# Designing a minibinder against a Paenibacillus DinB-like protein

This site on a DinB-like domain-containing protein from Paenibacillus poses a problem of mixed chemistry. Nonpolar side chains on the target's helices adjoin a loop that presents an aromatic ring, backbone hydrogen-bonding groups and charges of both signs. A binder must cover the oily surface while accommodating its polar neighbours.

Target sequence: MKNEQLFHQLELVRERTIQLLDLVTEDTADLMPSGYNNTLRWHLGHIATIQENMCLKLAGEPFGLPETFPVLFANGTKPADWQTEPPSLETLKSILTEQPLRIKQKLYNRTEDLLAAPFKGIDTVGGMMGFSLYHEGVHTGFMMSLRKTIASL

Starting 93-residue binder: MSVEEIAEEILEARRRRRRPLNLSERARREIVEAVRILLAFSGSGGGTSPEGRRRFERAMDRYIEAFARRNGFNEEDIREVVFAIVFFFDFWQ

Structure prediction before any mutation:
């Protein structure tokens, strides 16, 4: 995939995430109906946190999100265990909107650079960025299902 | 996948990079054990506070620095591999 097409798809996927965020209210963000393990707020923070790790940290760039984000949103976390106040939806929207711009600024023309720690045949920075779109899509899929369930309550 | 399987895959691929990381079997086992300790701390809920997590991360950073110096490796190379093993173990469940 060409460098420019890869960043376009990253931006397009994030645009969808933000459209979903705009449908969330502070009243619904922390609801967790039966059958769900996490909340809309958690999914939004999780998307940002994992994207930062996959696109920037694994590419050798510093982790650039607030230090609370791994504590709140990394794999294996859940809202029931939170001991730190989570960010507002306004803060999450700001972070999610700006993150693709920072990724593009840091990684433009580096998509063919080799990863320091290749895994499962993913050898390049761009390959990991492409895989990150799968991860974001999984979580926006969960959000769409969760929103529908919340609306039917 | 186990920590061992993820570590083996990452370290084997890393041996073929421009700046290879050639660990002895003993050094490899030490890294795997360090990652297991880090994961046990995180998975037990001990990482649910920023303070607790920062203290543990500082201790882990000091361990990585000492390990790299003791074995003649670049510290950042070790940090990158350790981070990746932890991240993919959590990601791949």
């Amino acid at each position: 995939m060409k460098n420019e097409q890869l960043f376009h798809q990253l931006e397009l996927v994030r645009e969808r995430t933000i459209q979903l965020l705009d449908l969330v209210t502070e009243d619904t963000a922390d609801l967790m109906p039966s059958g769900y393990n996490n909340t809309l707020r958690w999914h939004l923070g999780h998307i940002a946190t994992i994207q930062e790790n996959m696109c920037l940290k694994l590419a050798g760039e510093p982790f650039g999100l607030p230090e609370t984000f791994p504590v709140l949103f990394a794999n294996g976390t859940k809202p029931a265990d939170w001991q730190t106040e989570p960010p507002s939806l306004e803060t999450l929207k700001s972070i999610l909107t700006e993150q693709p711009l920072r990724i593009k600024q840091k990684l433009y023309n580096r998509t063919e650079d080799l990863l320091a720690a290749p895994f499962k045949g993913i050898d390049t920075v761009g390959g990991m960025m492409g895989f990150s779109l799968y991860h974001e899509g999984v979580h926006t899929g969960f959000m769409m299902s969760l929103r529908k369930t919340i609306a039917s309550l | 996948m186990s920590v061992e399987e993820i570590a083996e895959e990452i370290l084997e691929a890393r041996r073929r990079r421009r700046r290879p990381l050639n660990l002895s079997e003993r050094a490899r086992r030490e890294i795997v054990e360090a990652v297991r300790i880090l994961l046990a701390f995180s998975g037990s809920g001990g990482g649910t506070s920023p303070e607790g997590r920062r203290r543990f991360e500082r201790a882990m950073d000091r361990y990585i620095e000492a390990f790299a110096r003791r074995n003649g490796f670049n510290e950042e190379d070790i940090r990158e591999v350790v981070f990746a093993i932890v991240f993919f173990f959590d990601f791949w469940q």

All structures and binding effects described here are model predictions, not experimental findings. Each mutant was made from, and compared with, the incumbent, meaning the best design up to that point. Changed residues always belong to the binder.

## Where helices 1 and 4 meet the target

Changing Ala84 to Leu was predicted to make recognition of the target deteriorate sharply. In helix 4, the alanine had only grazed target Leu58 and Ala117, and the mutant had no reliable placement on the target. That light contact probably marked a tight gap with no room for a branched side chain.

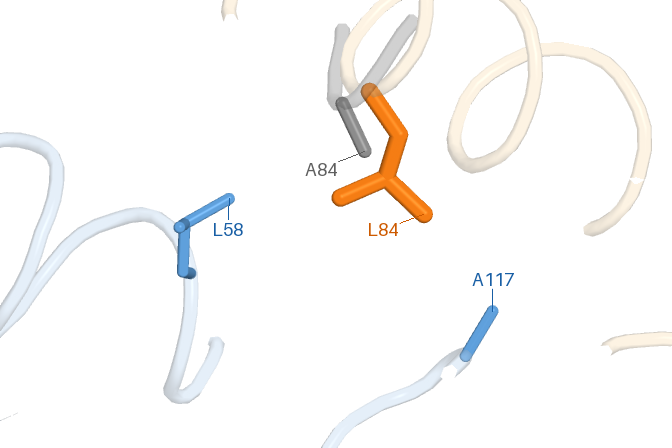
Ala84 to Leu beside target Leu58 and Ala117, with the old side chain gray, the new one orange and target residues blue. These views use one predicted model apiece and draw its polar contacts as dashes; a bond that most other predictions lack is treated as absent in the text.

After Glu9 to Arg together with Phe88 to Tyr, predicted affinity stood far below the incumbent's. Glu9, in helix 1, had lain against target Phe119 and Lys120 and hydrogen-bonded to the lysine's backbone. Phe88, in helix 4, had nestled among target Leu58, Phe119 and Met128. The model found no convincing complex. A positive charge beside lysine or a hydroxyl in an oily pocket could each have been responsible.

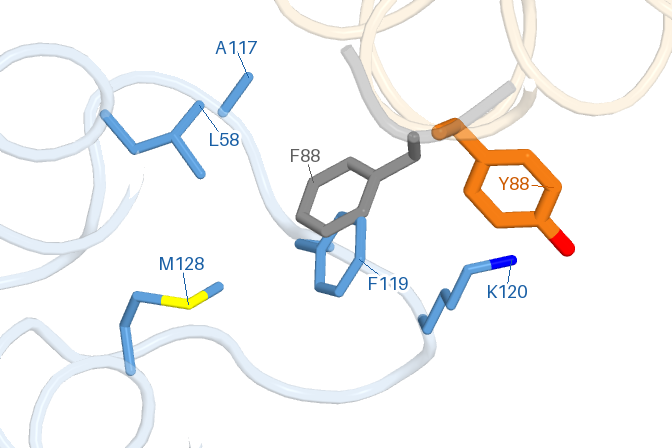
Phe88 to Tyr among target Leu58, Ala117, Phe119, Lys120 and Met128.

## Helix 1 along the target loop

The mutant combining Ala13 to Arg with Arg14 to Phe was expected to bind much worse. Ala13 had rested on target Pro118, while Arg14 had hydrogen-bonded to the backbone of target Ala116. Arginine may have crowded the proline, and phenylalanine cannot donate a side-chain hydrogen bond. With both changes present and the binding mode uncertain, the blame could not be divided.

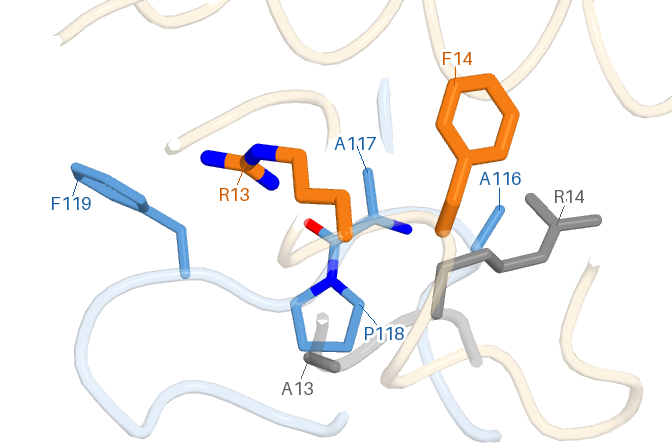
Ala13 to Arg and Arg14 to Phe near target Ala116 through Phe119, with the mutant laid onto the earlier design's pose.

Arg17 to Pro was classed as strongly affinity-reducing in the predictions. This helix 1 arginine had touched target Leu114 and Pro118, hydrogen-bonded to the Leu115 backbone and formed a salt bridge with Asp123. The mutant did not dock dependably. Proline lacks the backbone NH that a helix uses, so it may have distorted this segment.

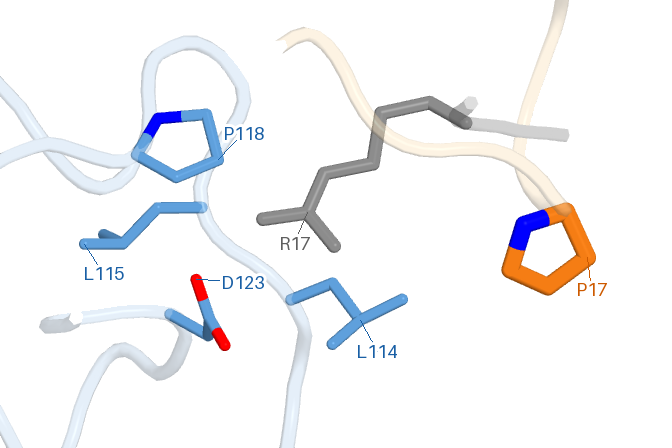
Arg17 to Pro near target Leu114, Leu115, Pro118 and Asp123, with the mutant laid onto the earlier design's pose.

When Ile10 to Leu was examined, modelled binding was diminished. The isoleucine had fitted against target Ala117 and Phe119, whereas the mutant's position was uncertain. Leucine is equally large and similarly oily but branches farther from the backbone, which suggested that shape mattered here.

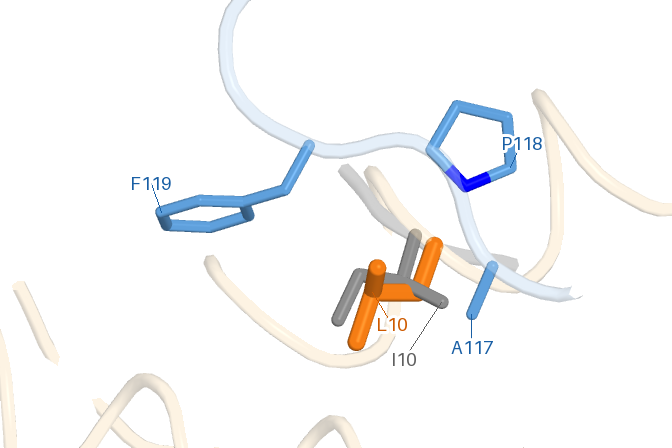
Ile10 to Leu beside target Ala117, Pro118 and Phe119.

In terms of predicted binding, Ile10 to Ala was a large step backward from the incumbent. No trustworthy complex emerged. A methyl group probably could not fill the space that isoleucine had occupied against target Ala117 and Phe119.

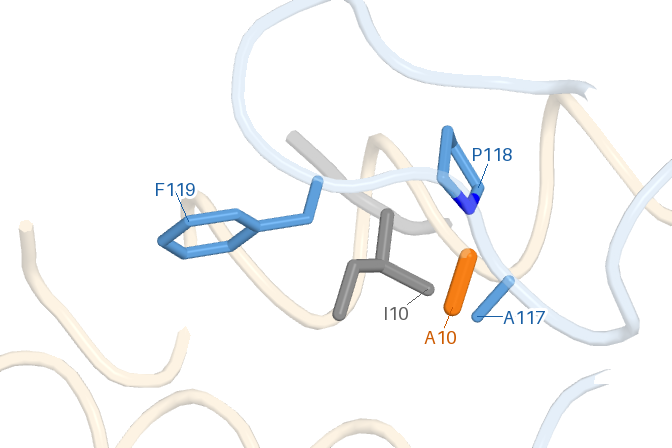
Ile10 to Ala beside target Ala117, Pro118 and Phe119.

With Ile6 changed to Thr, recognition was expected to deteriorate. Ile6, one helical turn before Ile10, had also leaned on target Phe119, but threonine kept no lasting contact with the target. It retained the branching while being smaller and more polar, likely making it a poorer cover for the ring.

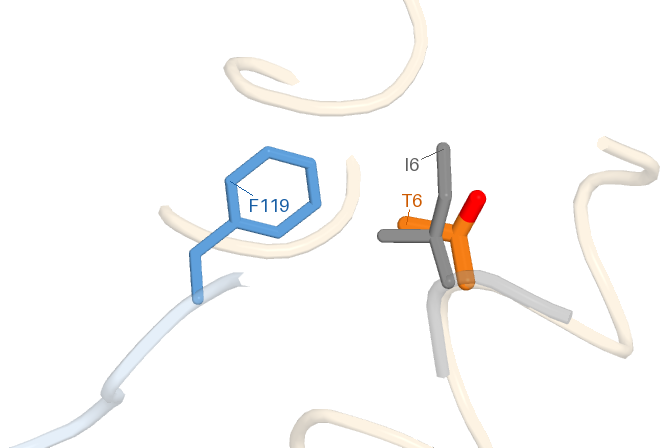
Ile6 to Thr next to target Phe119.

## Helix 4 against the target helices

Computed affinity after Phe87 to Arg fell well below the incumbent's. The ring had spread across target Ile50, Asn53, Met54 and Leu58, and the mutant lacked a credible bound arrangement. Burying a charge on this largely nonpolar patch was probably too costly.

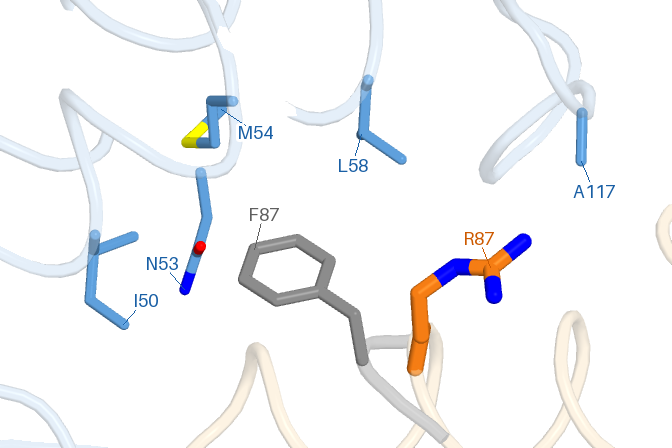
Phe87 to Arg among target Ile50, Asn53, Met54, Leu58 and Ala117.

## The C-terminal end of helix 1

The Arg14 to Tyr mutant was predicted to bind worse. Tyrosine lay against target Ala116 and Ala117 but did not reproduce the hydrogen bond to the Ala116 backbone. Binder Arg17 also lost its contacts with target Leu114, Leu115 and Pro118. The added packing apparently did not repay this loosening along the loop.

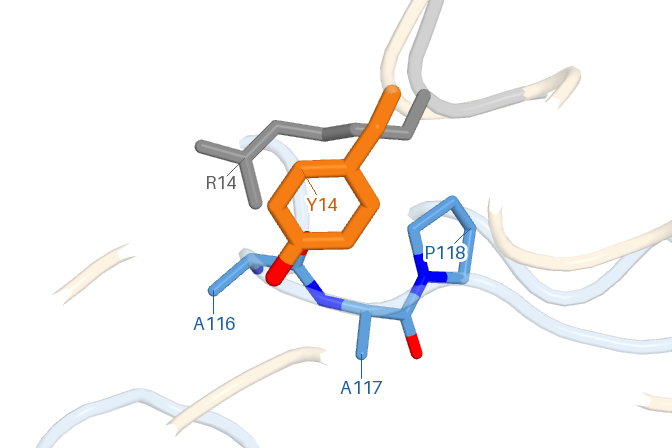
Arg14 to Tyr beside target Ala116, Ala117 and Pro118.

Arg17 to Ile was classed as affinity-enhancing in the predictions, and the mutant became the incumbent. Isoleucine rested on target Pro118 and Asp123, giving up the arginine's salt bridge and hydrogen bond. Binder Arg18 took over the contact with target Leu114 and the hydrogen bond to the Leu115 backbone, and binder Arg14 gained contact with target Pro118. Farther away, binder Phe91 lost touch with target Ile50. A compact nonpolar side chain may have suited the target's proline ring while, unlike the earlier change to Pro, preserving the helix.

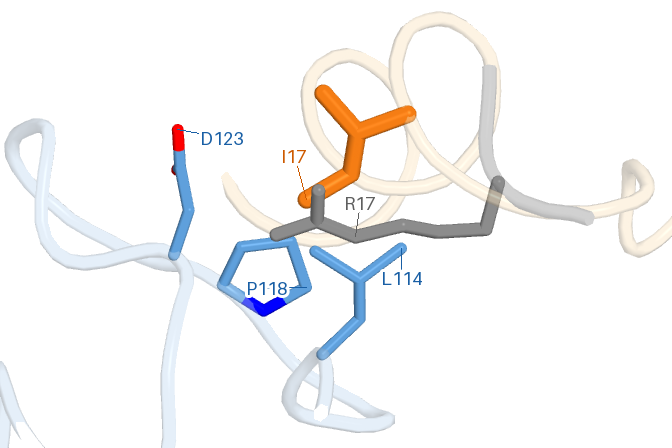
Arg17 to Ile near target Leu114, Pro118 and Asp123, with the old binder laid onto the new pose.

## The nonpolar centre and its rim

Ile10 to Ala was examined again, now with Ile17 in place, and modelled binding was greatly diminished. The mutant once more lacked a reliable placement. The altered end of helix 1 apparently could not compensate for removing bulk against target Ala117 and Phe119.

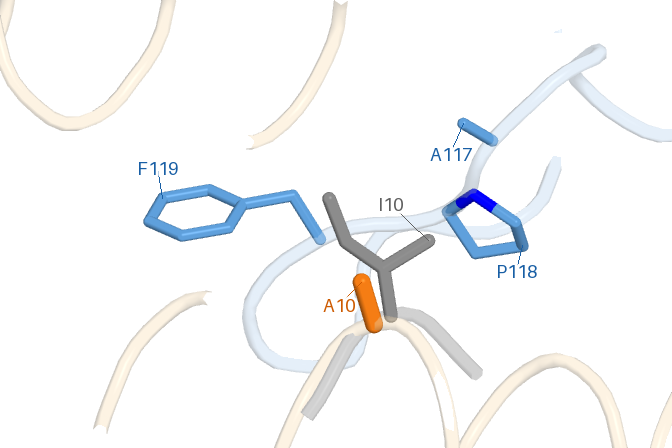
Ile10 to Ala facing target Ala117, Pro118 and Phe119.

For predicted binding, Phe88 to Tyr on its own was a major step backward. The phenylalanine had sat among target Leu58, Phe119 and Met128, and adding a hydroxyl left no convincing complex. That group probably found neither room nor a hydrogen-bonding partner. This change could thus have accounted for the earlier result with Glu9 to Arg, though that did not show the arginine to be harmless.

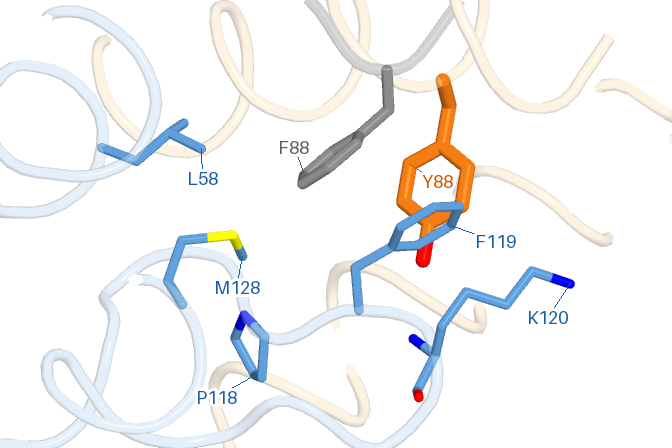
Phe88 to Tyr among target Leu58, Pro118, Phe119, Lys120 and Met128, with the mutant laid onto the earlier design's pose.

Changing Ile10 to Phe was expected to impair recognition severely. The model could not place the mutant with confidence, perhaps because the ring overfilled the space beside target Ala117 and Phe119. Smaller, larger and differently branched side chains had now all fared worse than isoleucine, pointing to a close steric fit.

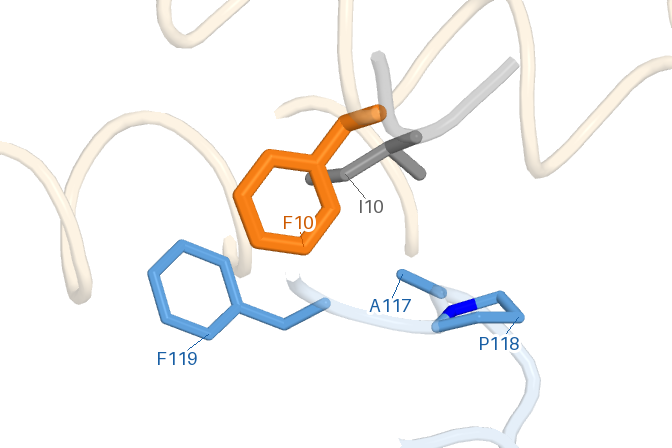
Ile10 to Phe beside target Ala117, Pro118 and Phe119.

After Glu9 to Lys together with Asp90 to Glu, computed affinity stood far below the incumbent's. By this stage Glu9 had a salt bridge with target Lys120 alongside its packing and backbone hydrogen bond. Asp90, in helix 4, had only brushed target Asn75. The mutant's binding mode was unresolved. Repulsion between the lysines was a plausible cause, but the longer acid may also have contributed.

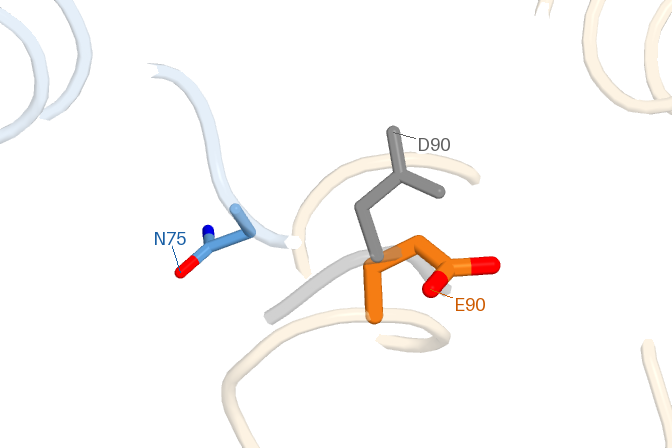
Asp90 to Glu near target Asn75, with the mutant laid onto the earlier design's pose.

The mutant pairing Phe88 to Leu with Phe91 to Leu was predicted to bind much worse. Phe88 had filled the pocket of target Leu58, Phe119 and Met128, while Phe91, also in helix 4, had met the rings of target Phe131 and His135. No dependable complex was found. The leucines kept the nonpolar character but gave up volume and flat aromatic faces, and either loss could have mattered.

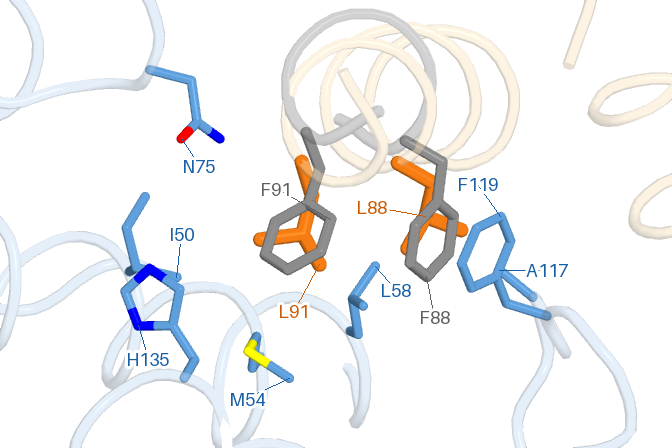
Phe88 to Leu and Phe91 to Leu near target Ile50, Met54, Leu58, Asn75, Ala117, Phe119 and His135.

## Helix 1 and the following loop

Arg14 to Ala was classed as strongly affinity-reducing by the model. The arginine had lain along target Ala116 and Pro118 and hydrogen-bonded to the Ala116 backbone. Alanine was too short for either role, and the mutant's placement was uncertain. Tyrosine's milder predicted penalty, in the earlier background, suggested that bulk could replace part of what arginine supplied.

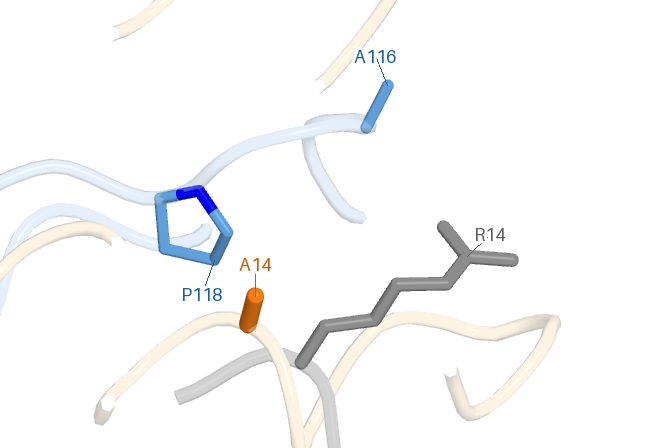
Arg14 to Ala beside target Ala116 and Pro118.

When Arg18 to Gly was examined, modelled binding was greatly enhanced, and this mutant became the incumbent. The loop arginine had contacted target Leu114, Leu115 and Ala116, with a hydrogen bond to the Leu115 backbone. Glycine made no persistent contact, but binder Ile17 and Arg19 both came to rest on target Leu114. The contacts alone did not explain so large a gain. Glycine may have let the chain turn out of helix 1 more easily.

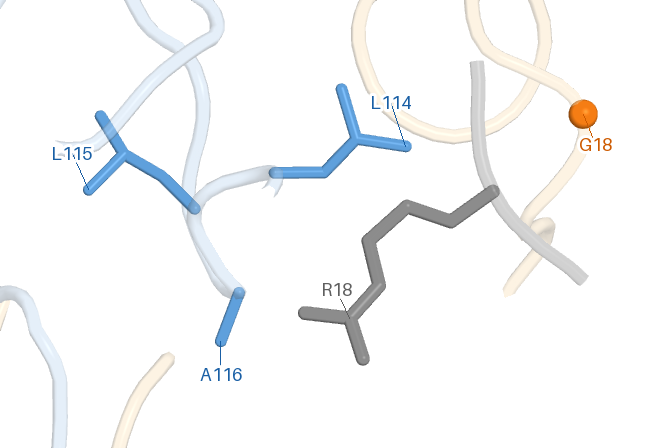
Arg18 to Gly near target Leu114, Leu115 and Ala116.

## The start of helix 3

In terms of predicted binding, Thr48 to Arg together with Pro50 to Leu was an improvement over the incumbent, and both changes were kept. Thr48, in the loop before helix 3, had by then only skimmed target Val71 and Gln83. Arginine lay against target Asp81 and Gln83, where its length and charge plausibly suited an acidic, polar edge, although no salt bridge was seen. Leu50, in helix 3, touched target Glu67 as proline had. Neither change was tested alone, so the credit belonged to the pair.

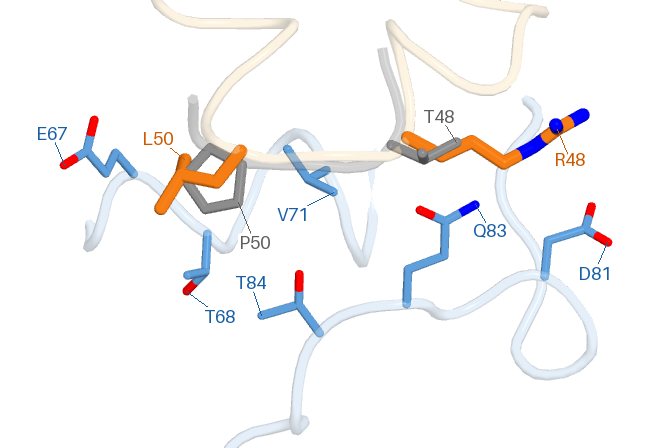
Thr48 to Arg and Pro50 to Leu near target Glu67, Thr68, Val71, Asp81, Gln83 and Thr84.

## What the target asks of a binder

The best design carried Arg17 to Ile, Arg18 to Gly, Thr48 to Arg and Pro50 to Leu. It was predicted to bind far better than the starting design, with a confidently modelled interface in which binder Arg16 supplied a salt bridge to target Asp123.

Final sequence: MSVEEIAEEILEARRRIGRPLNLSERARREIVEAVRILLAFSGSGGGRSLEGRRRFERAMDRYIEAFARRNGFNEEDIREVVFAIVFFFDFWQ

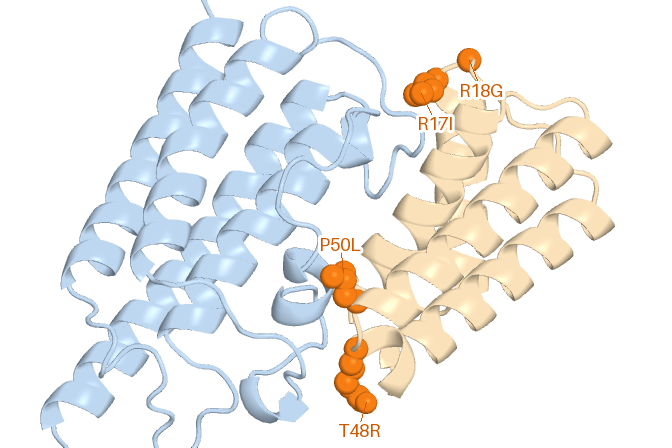
The whole final complex, with the target pale blue, the binder pale orange and side chains that differ from the start shown as orange spheres.

The predictions favored an aromatic face on helix 4. Binder Phe87 covered the patch around target Met54 and Leu58, Phe88 occupied the pocket beside target Phe119 and Met128, and Phe91 met target Phe131 and His135. Binder Phe83 and Trp92 extended this face but were never varied. The model disfavored a charge at 87, a hydroxyl at 88, leucines at both 88 and 91, and extra bulk at Ala84.

On helix 1, the predictions favored isoleucines at 6 and 10 against target Phe119, with an especially exact fit at 10, and arginine at 14 to reach the target Ala116 backbone. Keeping Glu9 beside target Lys120 and a small Ala13 on target Pro118 looked prudent, though both were changed only in pairs.

The predicted gains came from the edges: isoleucine at 17, where proline was best avoided, glycine at 18, and Arg48 with Leu50. Overall, the model favored leaving the closely fitted nonpolar centre intact and adjusting the rim, even where that meant giving up a salt bridge or hydrogen bond.